Side-chain choices in a minibinder against a thioesterase hotdog domain

The target is an acyl-ACP thioesterase N-terminal hotdog domain-containing protein from Cytophagales, and the sequence used here may be just one domain of it.

Target sequence: MLAIYESTFEVTAADLDDMQHVNNVRYLQWVQDVSEAAWTQTAKPKWLEQYKWVAINHFIEYKKPAFLGDKILVKTHVQEHTGVKSNRLVRMFNATTGDLLMQSSSWWCMIDANSLKPTRIPKEVTEAFV

The site centers on a target strand running from Val54 to His58. On one side lie a helix bearing Val25, Arg26, Leu28, Gln29 and Gln32, and the stretch from Thr12 to Leu16. On the other, Val84, Cys109, Ile111 and Pro118 offer nonpolar surface beside the positive charges of Lys85 and Lys117.

The starting design is a minibinder of 66 residues: SIDDAKVIIDIYFDKKTGRYFAIFNIRFKDGRIQLAPVGQTAKTKEGAFKNALIHLQILKDVEALD

Computed backbone of the complex, before any changes:
């Protein structure tokens, strides 16, 4: 059973570049934000104290531009994990038109919150997200 | 190896939050490029750069496990 996180938000003027489109760097920030939100919403309080996540890389495909006032629907889930790493898929849609605006695949490393060293993802954590 | 890579740290200002954040551009000797944003934001450019240095060390630690 996949643990899918969904959220919506609206594009504001602060999200735009000089061409009045959503800045590509902003999409990267949104991927970061939604990934953290998915973790925070599902994780037990003890996990939030014990573990943090660090992005290793993001592979982003920009499909269509977004504009001021667009409502963005985000869908995200973990599609793979191995040892200390987890792969998260993010897709963002125009909520009005249904158009796919971007998609990304990101590798994240779990670290111990105290030592800041990579740590093996506990089985209970992998089971909560897959 | 990240130890042999050219690391560029770009600092951005987020008008929405009033905070700074960093994004890595890591250029490996074999020509690969890895983009890694630093999730921790900061009130100053210096703070964002310090966050980036911590993140870079973690990336090096992850690479050493492979």
């Amino acid at each position: 059973m996949l643990a899918i996180y969904e959220s919506t938000f609206e594009v504001t003027a602060a999200d735009l570049d000089d061409m009045q489109h959503v800045n590509n760097v902003r999409y990267l920030q949104w991927v970061q934000d939604v990934s953290e939100a998915a973790w925070t919403q599902t994780a037990k309080p003890k996990w939030l104290e014990q573990y943090k996540w660090v992005a290793i890389n993001h592979f982003i495909e920009y499909k269509k531009p977004a504009f001021l006032g667009d409502k963005i629907l985000v869908k995200t889930h973990v599609q793979e994990h191995t040892g200390v790493k987890s792969n998260r898929l993010v897709r963002m849609f125009n909520a009005t038109t249904g158009d796919l605006l971007m998609q990304s695949s990101s590798w994240w490393c779990m670290i111990d919150a105290n030592s800041l060293k990579p740590t093996r993802i506990p089985k209970e954590v992998t089971e909560a997200f897959v | 190896s990240i130890d042999d890579a050219k690391v560029i740290i770009d600092i951005y200002f987020d008008k929405k939050t009033g905070r700074y954040f960093a994004i890595f551009n890591i250029r490996f000797k074999d020509g690969r490029i890895q983009l890694a944003p630093v999730g921790q934001t900061a009130k100053t450019k210096e703070g964002a750069f310090k966050n980036a240095l911590i993140h870079l060390q973690i990336l090096k630690d992850v690479e050493a496990l492979d």

It meets the target with three strands, a helix and loop residues. Each mutant is compared with its parent, the best design up to that point. All structures and binding outcomes here are computer predictions, judged by how a model scores the interface, and none is measured.

What does L65F do, putting an aromatic ring near the end of the binder's helix?

Prediction: The substitution is neutral, and the parent keeps Leu65. Phenylalanine rests against the target's Val84 and Pro118 just as leucine does, while elsewhere the binder's Tyr12 loses touch with target Val25. This patch seems to accept either hydrophobic side chain without rewarding the extra bulk.

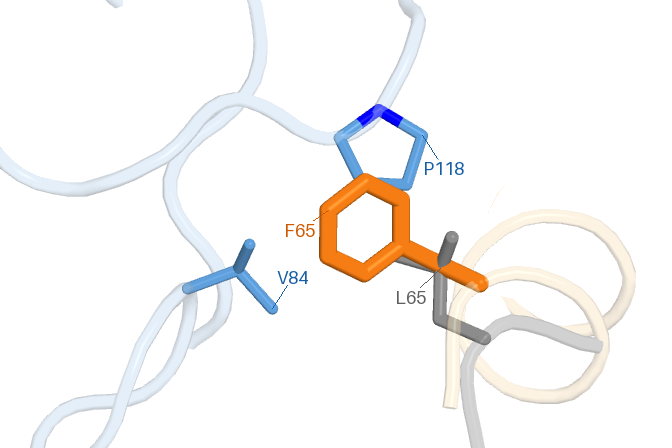
L65F is shown with the old side chain in gray, the new one in orange, and target Val84 and Pro118 in blue. These views use one predicted model apiece and draw its polar contacts as dashes; some don't hold up in repeat predictions, and the text doesn't count them.

How does I23M fare, trading a branched side chain for a flexible one in the binder's second strand?

Prediction: The mutant is level with the parent by the score, so Ile23 stays. Isoleucine lies against the target's Leu28. Methionine cannot be placed reliably, so its contacts offer no explanation.

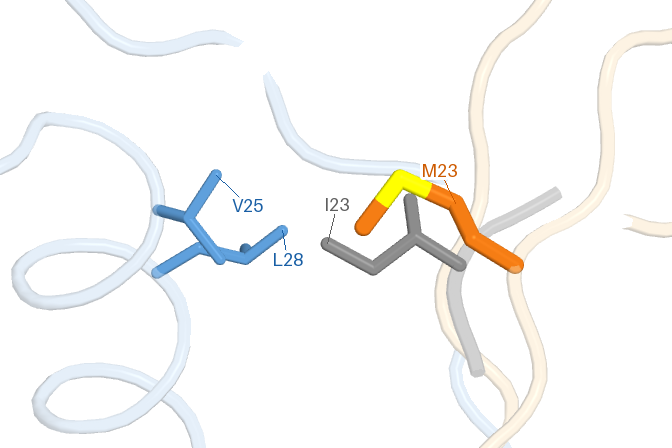
I23M is shown with target Val25 and Leu28.

What happens when D66E lengthens the acidic side chain at the binder's C-terminus?

Prediction: Predicted affinity is about the same, and Asp66 is retained. Both acids form a salt bridge with the target's Lys85, which suggests that this pairing tolerates a difference in reach. The binder's Lys16 loses its contact with target Ala14 at no evident cost.

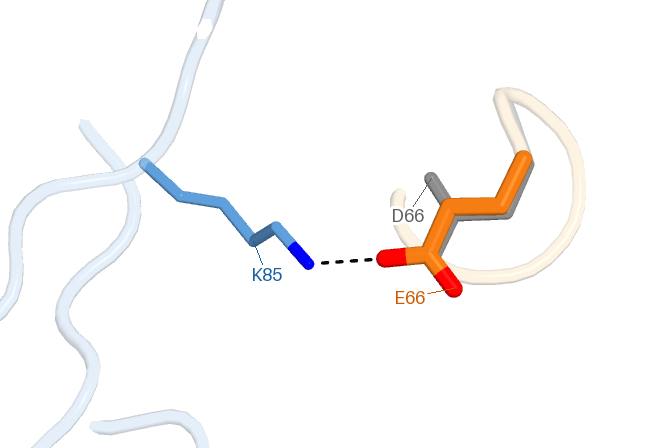
D66E is shown with target Lys85.

What about K15Y, which replaces a charge with an aromatic ring in a binder loop?

Prediction: The modelled interface is no better or worse, and Lys15 remains. Lysine only grazes the target's Ala14, and tyrosine finds no lasting contact, so little appears to be lost or gained.

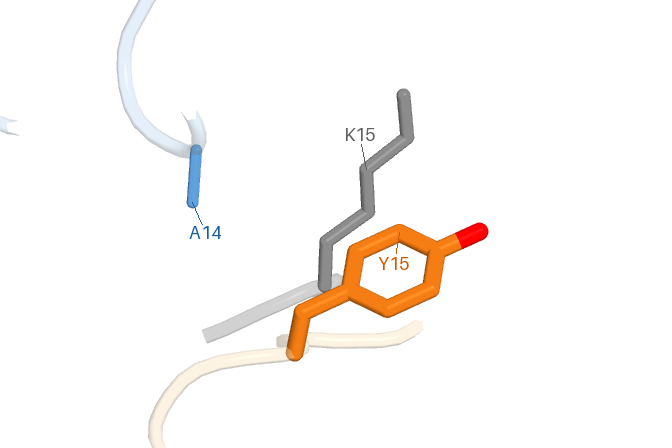
K15Y is shown with target Ala14.

Suppose L35M puts methionine in the binder's third strand. What follows?

Prediction: The modelled interface improves, and this mutant becomes the parent. Leucine only brushes the target's Leu28, Ile56, Asn57 and His58. Methionine settles against Leu28, and its backbone hydrogen-bonds to the backbone of His58. The binder's Ala36 and His55 both gain packing against target Ala55, although binder Gln34 loses its contact with Asn57.

How can a side chain affect a backbone bond? Plausibly, the unbranched methionine fits beside Leu28 in a way that lets the binder and target strands draw together.

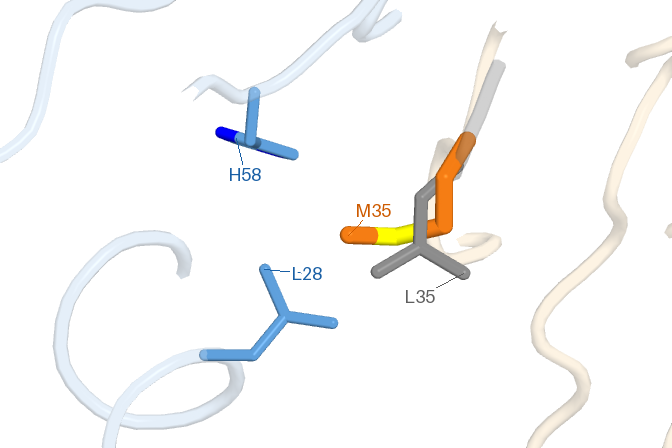
L35M is shown with target Leu28 and His58.

What comes of H55W, which enlarges a ring in the binder's helix?

Prediction: Predicted affinity decreases sharply, and the parent keeps His55. Histidine sits against the target's Val54 and Ala55 and hydrogen-bonds to the Ala55 backbone. The position of tryptophan is uncertain, but a reasonable inference is that the larger ring cannot reproduce this combination of close fit and polar bonding.

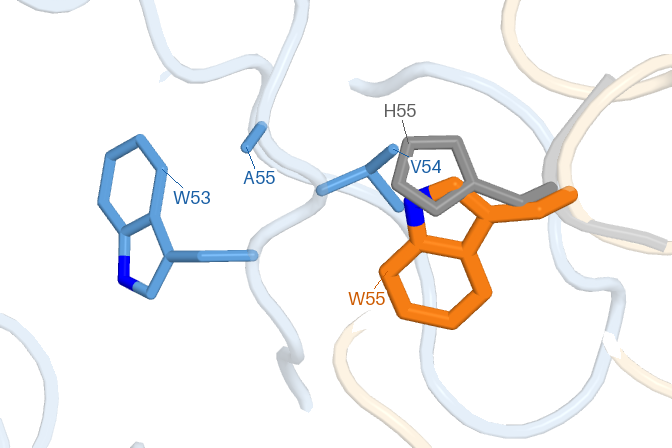
H55W is shown with target Trp53, Val54 and Ala55.

And if D66W puts a large aromatic residue at the binder's C-terminus?

Prediction: The mutant is inferior by the score and is set aside. Aspartate pairs with the target's Lys85, whereas tryptophan has an uncharged side chain and no well-defined placement. Since glutamate is tolerated here, the negative charge is probably what matters.

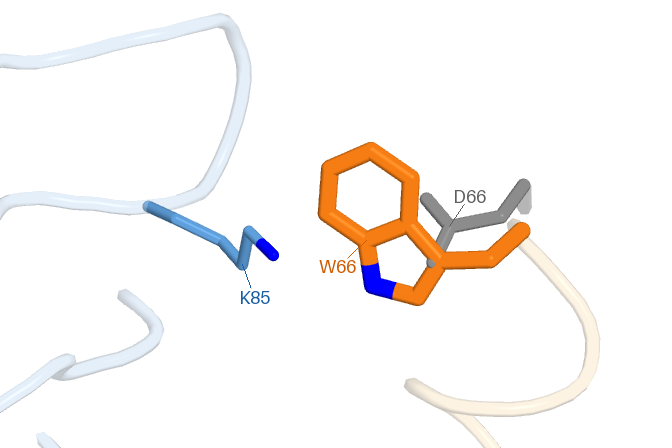
D66W is shown with target Lys85.

How does the binder's third strand take Q34I, which exchanges an amide for a hydrocarbon?

Prediction: The substitution is predicted to be deleterious, so Gln34 stays. Glutamine touches the target's Ile56 and hydrogen-bonds to its backbone. Isoleucine generally suits strands, but its side chain cannot make that bond. This may account for the loss, though the model leaves its placement unresolved.

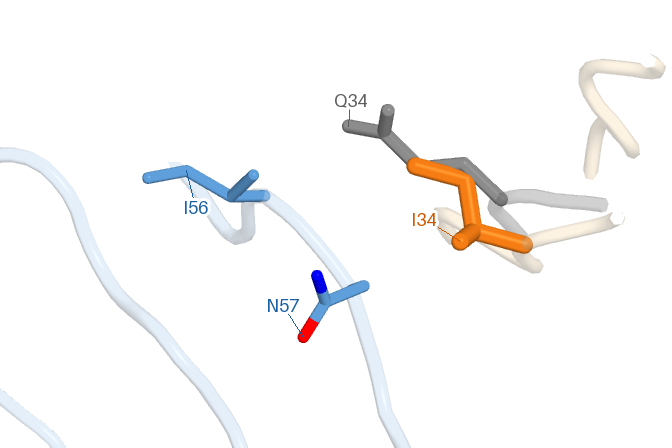
Q34I is shown with target Ile56 and Asn57.

What should we expect of F24I, which puts a smaller hydrophobic residue in the binder's second strand?

Prediction: Predicted affinity increases greatly, and Ile24 joins Met35 in the parent. Neither phenylalanine nor isoleucine has a stable contact with the target here. Elsewhere, binder Gln34 regains its contact with target Asn57 and the Met35 backbone gains a hydrogen bond to the same residue, while binder Ala36 loses touch with target Ala55.

Direct contacts at position 24 do not explain the result. The effect may be indirect, with the beta-branched isoleucine adjusting the binder's own sheet so that the neighboring strand meets the target better.

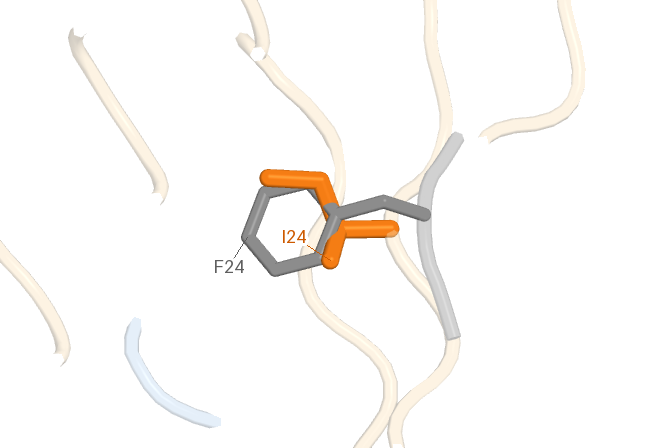
F24I is shown with no target residue close enough to be drawn.

With Ile24 in the parent, what does H55W do?

Prediction: The modelled interface deteriorates severely, and His55 again stays. This time tryptophan has a defined position against the target's Val54, but it lacks histidine's packing against Ala55 and the hydrogen bond to that backbone. The binder's Gln34 and Met35 also lose their interactions with target Asn57, although binder Pro37 gains a contact with Ala55. The bulky ring seems to disturb the fit along the target strand.

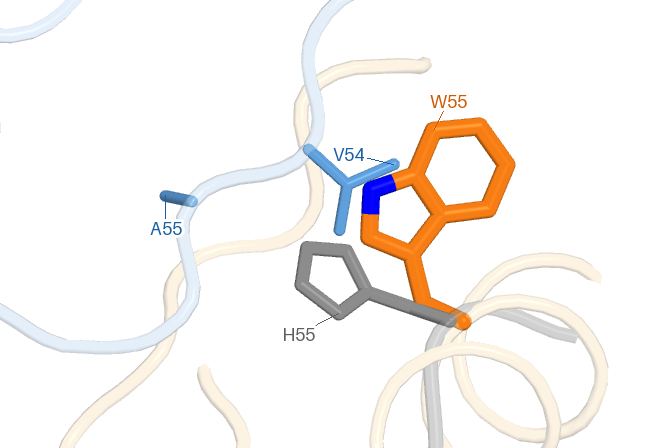
H55W is shown with target Val54 and Ala55.

What is the effect of D10N, which removes a negative charge from the binder's first strand?

Prediction: The substitution is predicted to be neutral and is not carried forward. Neither aspartate nor asparagine engages the target in any sustained way, and their similar shapes probably leave the binder much as it is.

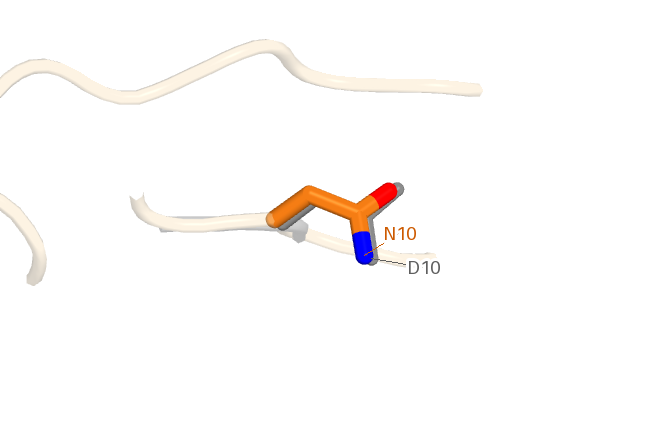
D10N is shown with no target residue near enough to appear.

How does D61E compare, with a longer acid in the binder's helix?

Prediction: The score scarcely separates mutant from parent, and Asp61 stays. Either residue forms a salt bridge with the target's Lys117 and leans on Pro118. As at binder position 66, a flexible lysine partner can presumably accommodate both lengths.

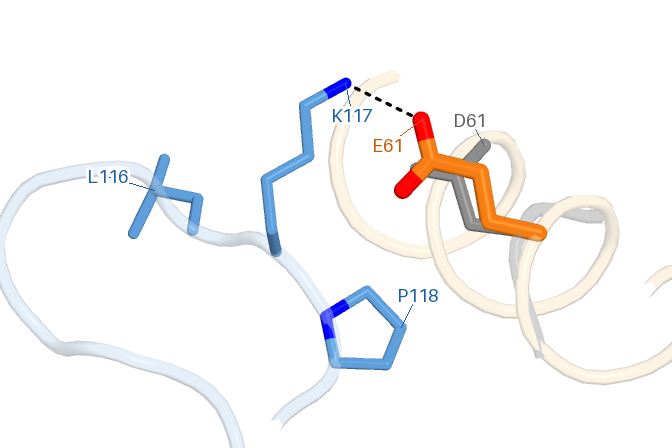
D61E is shown with target Leu116, Lys117 and Pro118.

What happens when P37L replaces the proline in the binder's third strand?

Prediction: The mutant is superior by the score, and Leu37 is carried forward with Ile24 and Met35. Proline lies against the target's Leu28, Gln32 and His58. Leucine packs against Leu28, Gln29 and Gln32, and its backbone hydrogen-bonds to His58. Contacts also appear between binder Ile23 and target Val25, and between binder Ala36 and target Ala55.

Proline has no backbone NH to donate, whereas leucine supplies one along with a longer nonpolar side chain. Both features may help, and this mutant cannot separate them.

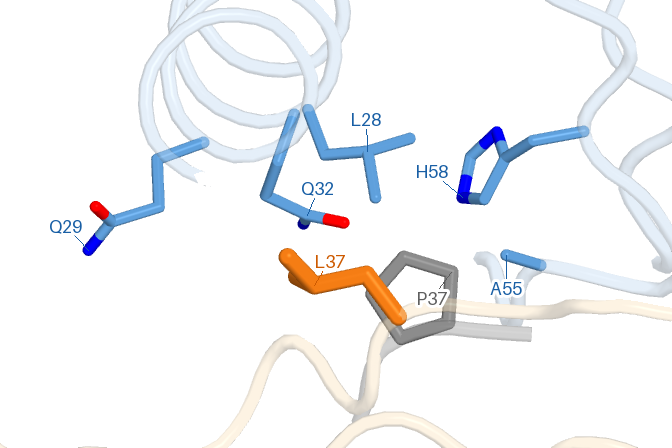
P37L is shown with target Leu28, Gln29, Gln32, Ala55 and His58.

What does K15R do, exchanging one positive residue for another in the binder's loop?

Prediction: Predicted affinity hardly moves, so the parent keeps Lys15. In this parent, lysine rests against the target's Ala14, while arginine instead hydrogen-bonds to the backbone of target Leu16. One peripheral contact seems to replace another of similar worth.

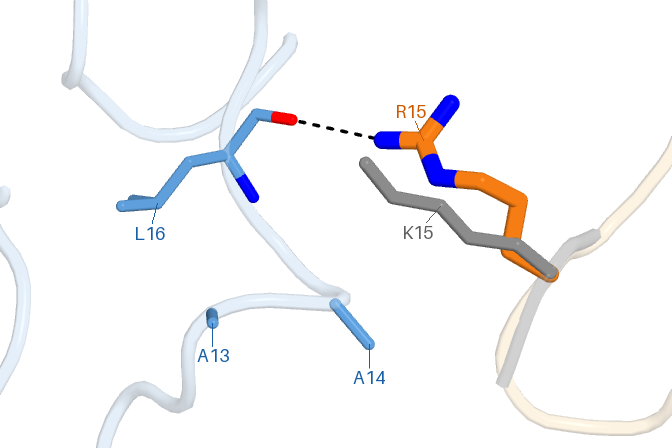
K15R is shown with target Ala13, Ala14 and Leu16.

And F21Y, which adds a hydroxyl to a ring in the binder's second strand?

Prediction: The mutant ranks alongside the parent, and Phe21 remains. Both rings lie against the target's Val25 and Gln29, which may be why the exchange is tolerated. Binder Tyr12 loses its contact with Val25, and binder Asp61 loses its salt bridge to target Lys117, so a lost contact need not mean a lower rank.

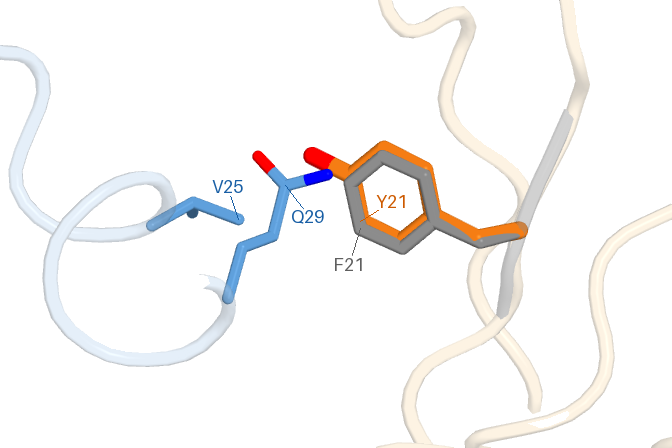
F21Y is shown with target Val25 and Gln29.

What follows from D14Y, which swaps an acid for an aromatic residue in the binder's first strand?

Prediction: The modelled interface holds about even, and Asp14 stays. Aspartate forms a salt bridge with the target's Arg26 and a hydrogen bond with Gln29. Tyrosine instead lies against target Ala14 and Arg26 and hydrogen-bonds to the arginine, while the salt bridge from binder Lys16 to target Asp15 disappears. The new contacts apparently offset the lost ones.

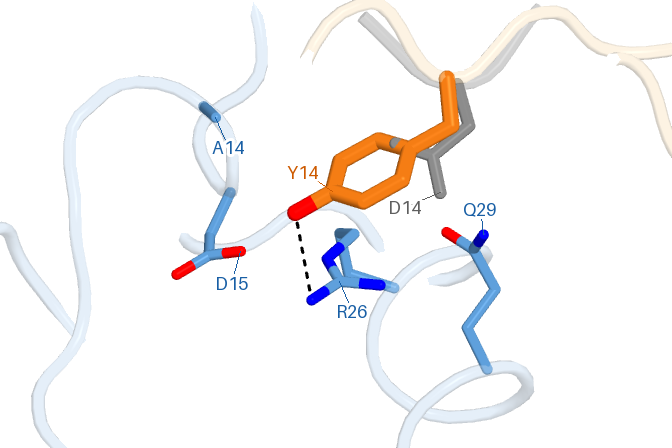
D14Y is shown with target Ala14, Asp15, Arg26 and Gln29.

The best design of the series carries F24I, L35M and P37L. It is far superior to the start by the score, and its interface is predicted with confidence.

Final sequence: SIDDAKVIIDIYFDKKTGRYFAIINIRFKDGRIQMALVGQTAKTKEGAFKNALIHLQILKDVEALD

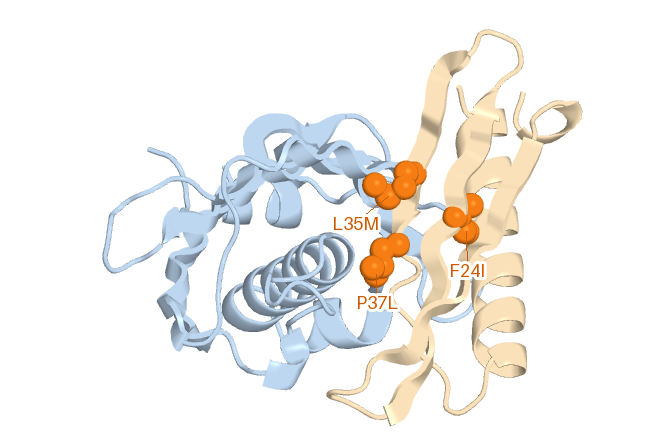
The final complex is shown with the target in pale blue, the binder in pale orange, and the side chains that differ from the start as orange spheres.

What, then, does this target want from a binder? The predictions favor a binder strand that hydrogen-bonds along the target's Ile56 to His58 while covering Leu28 with nonpolar side chains. On the binder, that means glutamine at 34, methionine at 35 and leucine at 37. They also favor isoleucine over phenylalanine at 24, away from the interface, perhaps because it supports this arrangement.

In the binder's helix, the predictions favor histidine at 55, where it bonds to the backbone of target Ala55. The binder's Ile58, Leu59 and Val62 cover nonpolar target surface, though no mutant tests them, and position 65 accepts leucine or phenylalanine. Either acid serves at binder positions 61 and 66, opposite the target's Lys117 and Lys85. The other flank is permissive, accepting aspartate or tyrosine at binder position 14, lysine, arginine or tyrosine at 15, and phenylalanine or tyrosine at 21.

The choices to avoid, by these predictions, are tryptophan at binder position 55 above all, along with isoleucine at 34, proline at 37 and tryptophan at 66. Each forgoes a hydrogen bond or salt bridge that the favored residue is modelled to make.